A cysteine, followed by a glycine in a short loop between two strands, marks this site on ferrous iron transport protein A from Verrucomicrobiales. The binder is an antibody Fv, numbered sequentially along each chain.

Target: MPPALADHRDSGNAMTLNQVKAGCDVQIRVLSGPSCDRLRDLGFCEELRIRKISDGRNLICSICGTRMAISRELADQVFVCPVG

Starting design: VH: EVQLVESGAEVKKPGASVKVSCKASGYNFNEYHMHWVRQAPGQRLEWMGWIIPKQGHTKYSQKFQDRVTITRDTSASTAYMELSSLRSEDTAIYYCARNMEYDDDDPSYQVGVVFGYWGQGTLVTVSS VL: QSALTQPASVSGSPGQSITISCTGTSSDIGYINFVSWFQQHPGKAPKLMLYDDSKRASGVSSRFSGSKSGNTASLTISGLQAEDEADYYCSSSVLGVDVVFGGGTKLTVL

Here is the predicted structure of the unmutated complex.
């Protein structure tokens, strides 16, 4: 399955929370990057469901009933899959 | 209706431990963080920590991290807070608390914790 | 770590309006750091009165209103009644689930 040509992708890998459309529910697959400990302190854990609320200046998401705002750099370290 | 019911008052000696329970009902226990907050007589409210019930993952306030342990029993919809090496300064009312529901369709983008639900409080008295 | 600053006490007569302030740094109170207000009568758990700076919780009288300007949030109670005599706390949370409380304000109705 080759990627789209505009091959650009850069990290062409699994979808990150930064790439999710607002309004969608996703599930955390893995945390990967230099800030993983910080993400766990914020409550990001594998298998948790997240709703992405907005893509504004800060990314806003809902985890365990709490809305949180995180930077796009942190969101790119949260790898997710669609839930439905 | 959401309810948080805590265990009864405790009297302890310095150096002992106390474990307070908080039984939740009226919602899916696994869907919300559970927080613990205490209030010594005449003092401000102090946040102690939270637990994610589904995974058991916790975070503690730096003030309490060496002495507090928060756990849960998901089959009983109950969270626990244990404080060890008690001192007289730990005499306080201990509350469990949960965030209120946010409307996911609200475009306002507000974030953070809003304690909409509180347990009735558990008085822990530490006296020599 | 940082604490929100509230006056220790405030007083008013029945029918008056009073305002309680809650001041922090810009990292404690600001555009995305929203303030909640709690009322606590003696021997009772705190009760949420306002959230998101100015939104009233369910069942809270319209006599309670809130605002925020810069690093300072304000709770205003109009038409003061004896039942309003209580302690009032503000709180804020920043990005995540950590919560900071104010020191509390004792409201006396004379």
């Amino acid at each position: 399955m080759p990627p789209a040509l505009a091959d650009h992708r850069d990290s062409g890998n699994a979808m990150t929370l930064n790439q999710v459309k607002a309004g969608c529910d996703v599930q955390i697959r893995v945390l990967s990057g230099p800030s993983c400990d910080r993400l766990r302190d914020l409550g990001f854990c594998e298998e948790l469901r997240i709703r992405k609320i907005s893509d504004g200046r800060n990314l806003i998401c809902s985890i365990c009933g709490t809305r949180m705002a995180i930077s796009r750099e942190l969101a790119d370290q949260v790898f997710v899959c669609p839930v439905g | 209706e959401v309810q948080l019911v805590e265990s009864g008052a405790e009297v302890k000696k310095p150096g002992a431990s106390v474990k307070v329970s908080c039984k939740a009902s009226g919602y899916n226990f696994n869907e919300y963080h559970m927080h613990w907050v205490r209030q010594a007589p005449g003092q401000r409210l102090e946040w102690m920590g939270w637990i994610i019930p589904k995974q058991g993952h916790t975070k503690y306030s730096q003030k309490f991290q060496d002495r507090v342990t928060i756990t849960r029993d998901t089959s009983a919809s109950t969270a626990y807070m244990e404080l060890s090496s008690l001192r007289s300064e730990d005499t306080a009312i201990y509350y469990c608390a949960r965030n209120m529901e946010y409307d996911d369709d609200d475009p306002s983008y507000q974030v953070g914790v809003v304690f909409g639900y509180w347990g009735q409080g558990t008085l822990v008295t530490v006296s020599s | 770590q940082s604490a929100l600053t509230q006056p220790a006490s405030v007083s008013g007569s029945p029918g008056q309006s009073i305002t309680i302030s809650c001041t922090g740094t810009s990292s404690d109170i600001g555009y995305i750091n929203f303030v909640s207000w709690f009322q606590q009568h003696p021997g009772k758990a705190p009760k949420l009165m306002l959230y998101d700076d100015s939104k009233r919780a369910s069942g809270v009288s319209s006599r309670f209103s809130g605002s925020k300007s810069g690093n300072t949030a304000s709770l205003t109670i109009s038409g003061l009644q004896a039942e309003d005599e209580a302690d009032y706390y503000c709180s804020s949370s920043v990005l995540g689930v950590d919560v900071v409380f104010g020191g509390g304000t004792k409201l006396t109705v004379l």

All structures and outcomes here come from computer prediction, and none has been confirmed by experiment.

That cysteine, target C64, meets heavy-chain H33 in the starting design. Heavy-chain CDR-H2 lies over target R40, G43 and L48, while CDR-H3 runs past target G65, R67 and M68. Each design is compared with its parent, the best design so far.

## Design 1: CDR-H2 and CDR-H3

Heavy-chain I52L and D103K, against the parent, give the parent a large advantage in predicted binding. Heavy-chain I52 had rested against target G43 and L48, and D103 had a backbone hydrogen bond with target R67. The variant has no reliable modelled position. Leucine's different branching may fit poorly, or lysine may be repelled by the arginine.

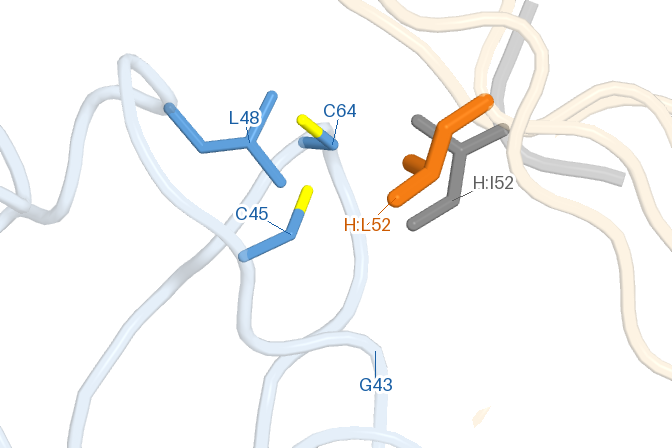
Heavy-chain I52L near target G43, C45, L48 and C64, with the old side chain gray, the new one orange and the target blue. Dashes in these pictures mark polar contacts in a single prediction; the text goes by what most predictions agree on, which may be fewer bonds.

## Design 2: along CDR-H3

Grafting heavy-chain N99D, Y102D and V113G onto the parent greatly loosens its predicted grip. In the parent, N99 hydrogen-bonds to the backbone of target G65, Y102 lies against target R67, and V113 grazes target T66. The variant cannot be placed with confidence. Aspartate lacks asparagine's donor group, a possible cost alongside the lost aromatic ring.

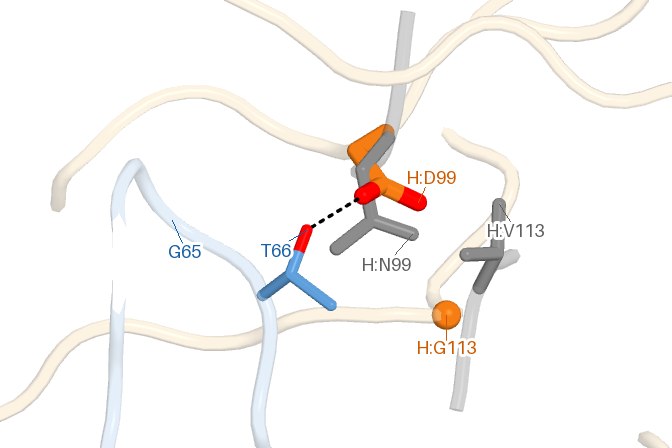
Heavy-chain N99D and V113G near target G65 and T66.

## Design 3: three loops

With heavy-chain I52R and S108N and light-chain G96S, predicted affinity comes out behind the parent's. The binding position is again uncertain. Heavy-chain S108 only brushed target R67, and light-chain G96 target T66 and M68. Arginine seems ill suited to the nonpolar patch at target G43 and L48, though its effect is not isolated.

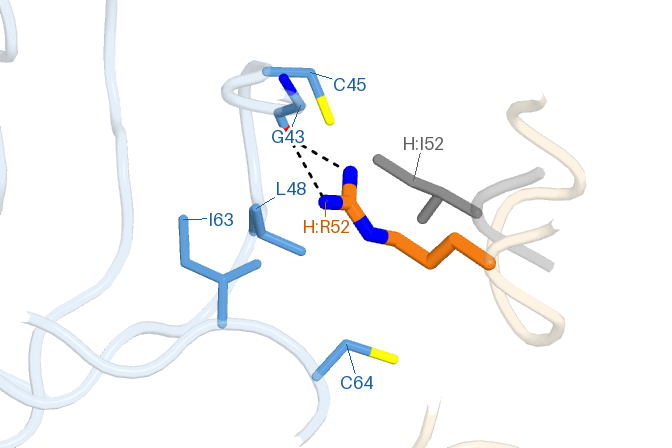
Heavy-chain I52R near target G43, C45, L48, I63 and C64.

## Design 4: moving a hydroxyl

Heavy-chain Y102F with light-chain V97T takes the advantage over the parent in predicted binding. Without its hydroxyl, heavy-chain residue 102 eases off target R67, only skimming it and G65. Light-chain T97 brushes target T66 and M68, as valine did. These contacts do not explain the gain. Both mutations are carried forward.

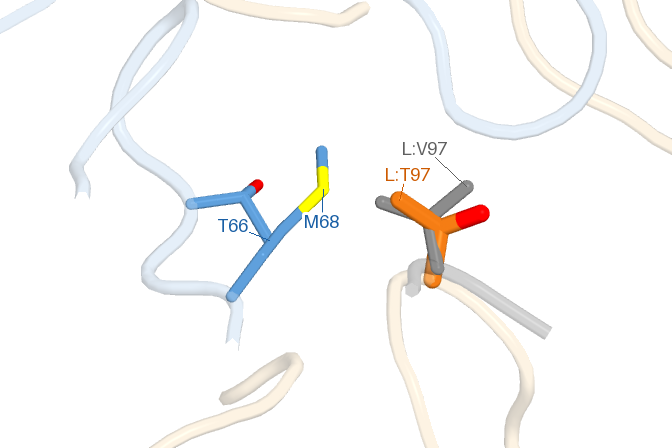
Light-chain V97T beside target T66 and M68.

## Design 5: redistributing charge

Adding heavy-chain K54E and D105G and light-chain L95E improves the parent's predicted grip. Heavy-chain residue 54 gives up a faint contact with target E47, and residue 105 a salt bridge with target R51. Light-chain E95 now just reaches target R38 and L42, where leucine had no lasting contact.

Elsewhere, heavy-chain H33, H57 and K59 gain contact with target I63, G43 and D41 respectively, while Q55 loses a hydrogen bond to the target E46 backbone. An acid near R38 plausibly helps, but the credit cannot be divided. All three mutations join the parent.

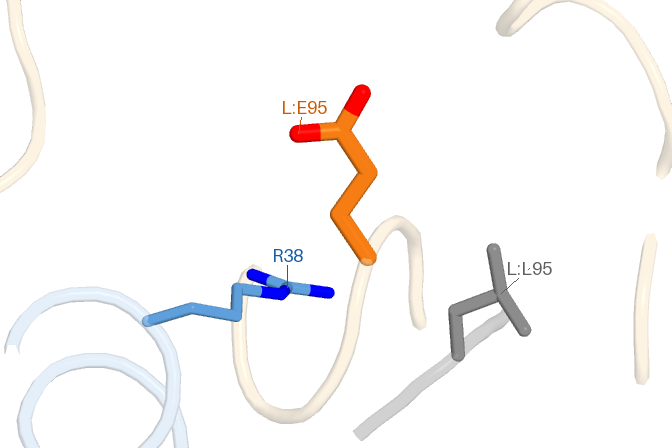
Light-chain L95E beside target R38.

## Design 6: CDR-L3

The modelled affinity of the light-chain G96A and T97D variant falls far behind the parent's. Light-chain G96 had grazed target L42, and T97 target D41, L42, T66 and M68. No dependable complex emerges. Aspartate may be unwelcome among greasy side chains and another acid, or the loop may need glycine's flexibility.

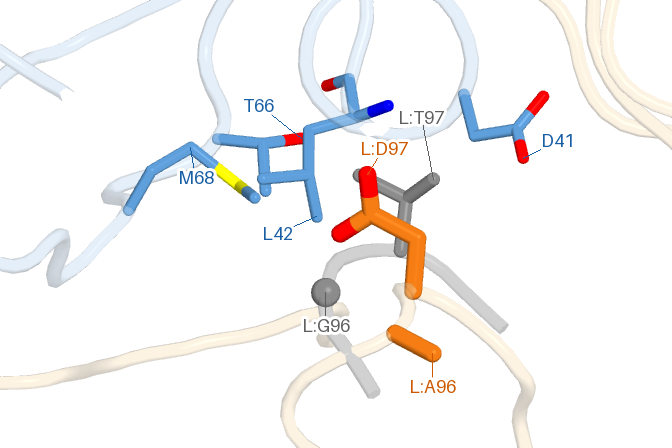
Light-chain T97D and G96A near target D41, L42, T66 and M68.

## Design 7: three heavy-chain loops

Heavy-chain H33W, K59L and G112T leave the parent with a large predicted advantage. Heavy-chain H33 had touched target I63 and hydrogen-bonded to C64, K59 lay against target D41, and G112 paired backbones with target R67. The variant's placement is uncertain. Tryptophan or threonine could crowd those close backbone approaches, and leucine removes a charge that complements D41.

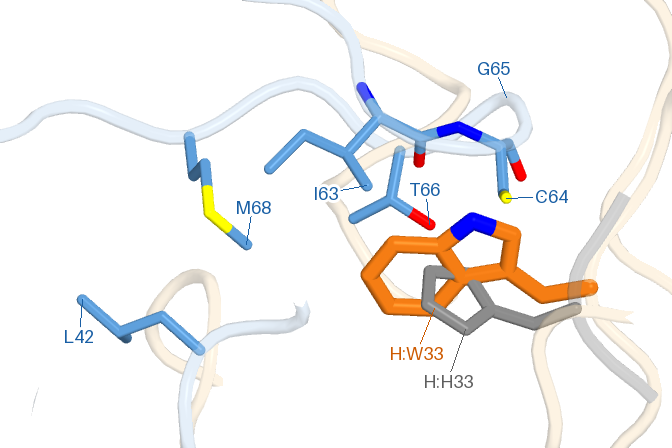
Heavy-chain H33W, laid onto the parent's pose, near target L42, I63, C64, G65, T66 and M68.

## Design 8: CDR-H1 and CDR-H3

Grafting on heavy-chain Y32M and D104F sharply loosens the predicted grip. Methionine keeps tyrosine's contact with target G65. Phenylalanine still lies against target R51 and I53, but cannot make the aspartate's salt bridges to target R51 and R67. That lost charge pairing is the likelier cause.

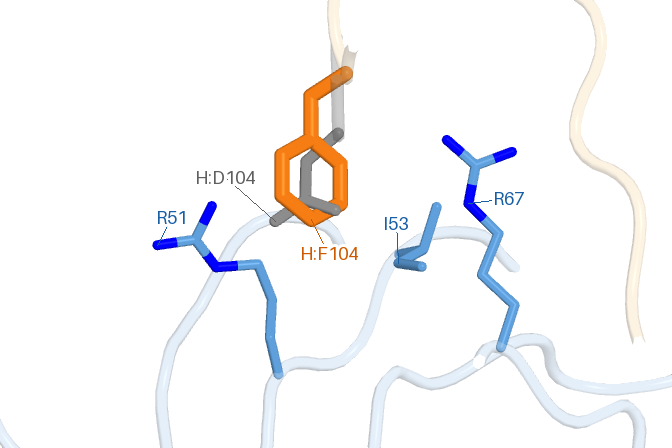
Heavy-chain D104F near target R51, I53 and R67.

## Design 9: a longer acid

With heavy-chain D104E alone, predicted affinity comes out far behind the parent's. Glutamate keeps the salt bridge to target R51 but loses the one to R67, along with the packing on R51 and I53. Heavy-chain V111 also parts from target I60 and R67. Charge is apparently not enough: aspartate's shorter reach may be what seats this loop.

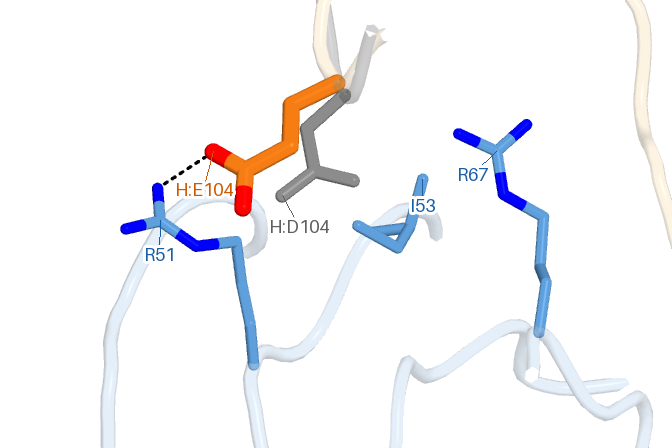
Heavy-chain D104E near target R51, I53 and R67.

## Design 10: two ring positions

Heavy-chain H57E and Y109W, against the parent, give the parent a wide lead in predicted binding. Histidine had hydrogen-bonded to the target R40 backbone and covered R40, G43 and C45; glutamate retains only C45. Tryptophan trades tyrosine's packing and backbone hydrogen bond at target R67 for contact with I60. Either loss could matter, and a new bond from heavy-chain K59 to the target D41 backbone does not compensate.

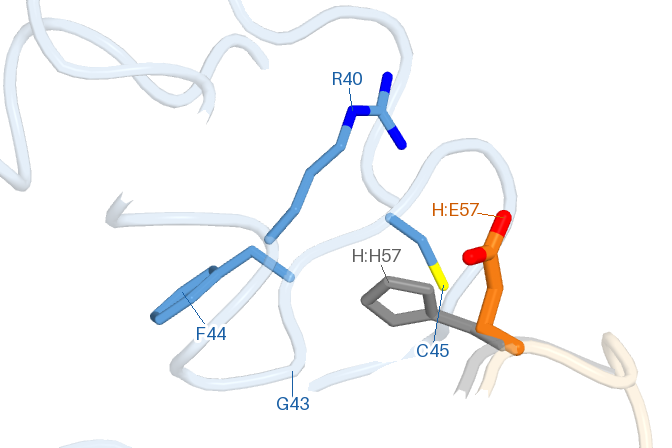
Heavy-chain H57E near target R40, G43, F44 and C45.

## Design 11: facing the cysteine

Grafting heavy-chain H33F onto the parent improves its predicted grip. Phenylalanine gives up histidine's side-chain hydrogen bond to target C64 but preserves the backbone pairing, and its contacts spread from target I63 and C64 to G43, T66 and M68. Light-chain E95 also gains a salt bridge with target R38. This largely nonpolar hollow seems to reward filling more than polar bonding. The mutation is carried forward.

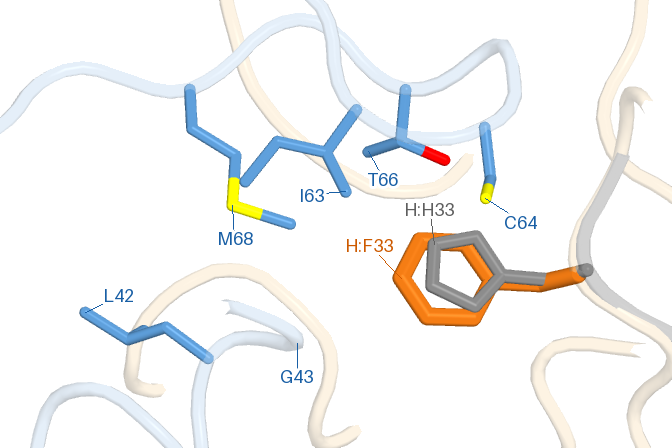
Heavy-chain H33F among target L42, G43, I63, C64, T66 and M68.

## Design 12: smaller side chains

The predicted affinity of the heavy-chain K59V and F102N variant trails the parent's. Valine still touches target D41, but without a complementary charge. Asparagine sits closer to target R67 than phenylalanine did, yet heavy-chain D103 loses its backbone hydrogen bond with R67, and D104 its salt bridge with target R51. The ring may help position its neighbours, though valine could share the blame.

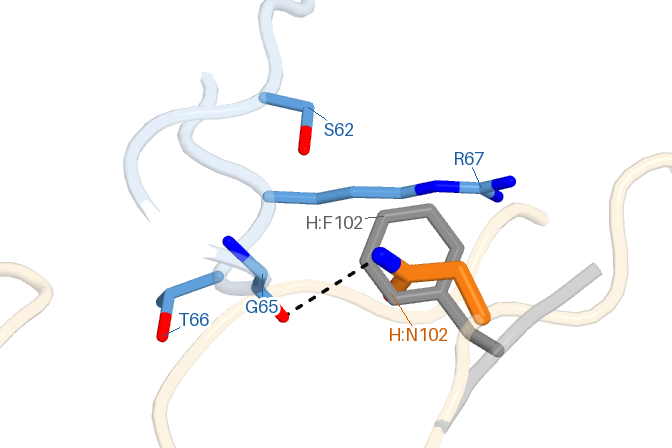
Heavy-chain F102N near target S62, G65, T66 and R67.

## Design 13: amide to acid

Heavy-chain Q55E hands the parent a large advantage in predicted binding. Glutamine lay across target C45 and L48; glutamate keeps only C45, and light-chain E95 loses its salt bridge with target R38. Since the shape barely changes, the new charge is the likely cause, arriving near target E46 and E47.

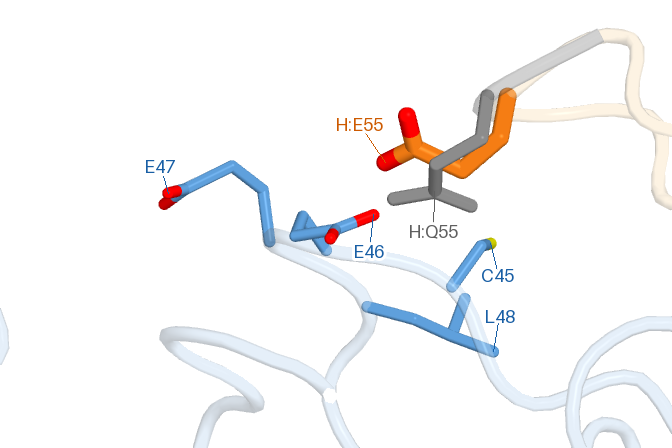
Heavy-chain Q55E near target C45, E46, E47 and L48.

## Design 14: beside the glycine

Grafting on heavy-chain Y32R leaves the predicted grip about unchanged. Arginine touches target G65, as tyrosine and methionine did, suggesting an undemanding contact. Heavy-chain F33 loses its contact with target G43 and backbone bond with C64, at no evident net cost. The parent keeps tyrosine.

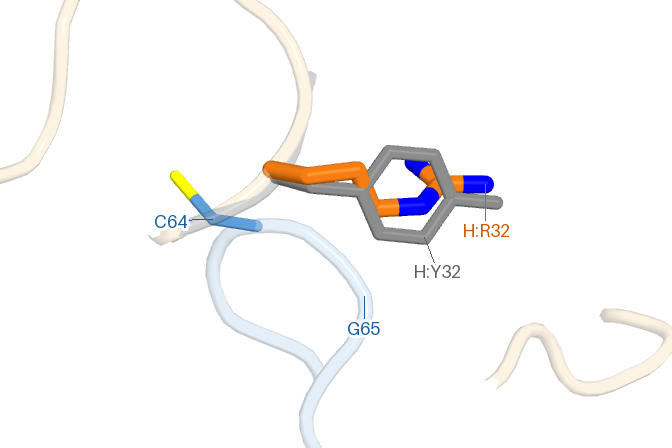
Heavy-chain Y32R beside target C64 and G65.

## Design 15: CDR-H1 with CDR-H3

With heavy-chain F33H, Y109G and V111T, predicted affinity comes out behind the parent's. Histidine hydrogen-bonds to target C64 and T66 but leaves G43 and M68. Threonine holds target R67 and M68 but loses A69, while glycine, like tyrosine, only skims R67. Heavy-chain N99 gains contact with target G65. Reduced nonpolar packing is a plausible cause, consistent with design 11.

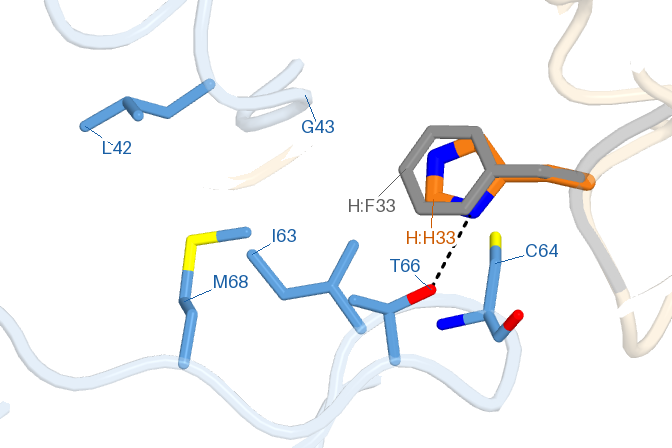
Heavy-chain F33H among target L42, G43, I63, C64, T66 and M68.

## What the target asks of a binder

The best design overall is design 11, predicted to bind far better than the start, with a confidently modelled interface. It carries heavy-chain H33F, K54E, Y102F and D105G, and light-chain L95E and V97T.

Final design: VH: EVQLVESGAEVKKPGASVKVSCKASGYNFNEYFMHWVRQAPGQRLEWMGWIIPEQGHTKYSQKFQDRVTITRDTSASTAYMELSSLRSEDTAIYYCARNMEFDDGDPSYQVGVVFGYWGQGTLVTVSS VL: QSALTQPASVSGSPGQSITISCTGTSSDIGYINFVSWFQQHPGKAPKLMLYDDSKRASGVSSRFSGSKSGNTASLTISGLQAEDEADYYCSSSVEGTDVVFGGGTKLTVL

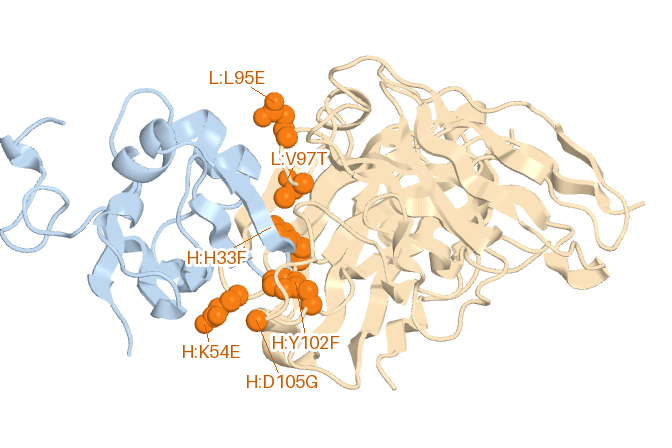
The final complex, with the target pale blue, the binder pale orange and the side chains changed from the start as orange spheres.

The predictions favor phenylalanine at heavy-chain 33, against target C64 and M68; a short acid at heavy-chain 104, by target R51; and neutral glutamine at heavy-chain 55, over target C45 and L48. Each rests on a single-mutation comparison.

On combined mutations, and so less firmly, they favor keeping heavy-chain I52 and H57 around target G43, N99 bonded to target G65, and D103, V111 and G112 along target R67, with light-chain E95 facing target R38. Heavy-chain 32 tolerates tyrosine or arginine.

They disfavor lengthening the acid at heavy-chain 104 or adding one at 55. More tentatively, they warn against charge beside the nonpolar patches and bulk where the two backbones meet.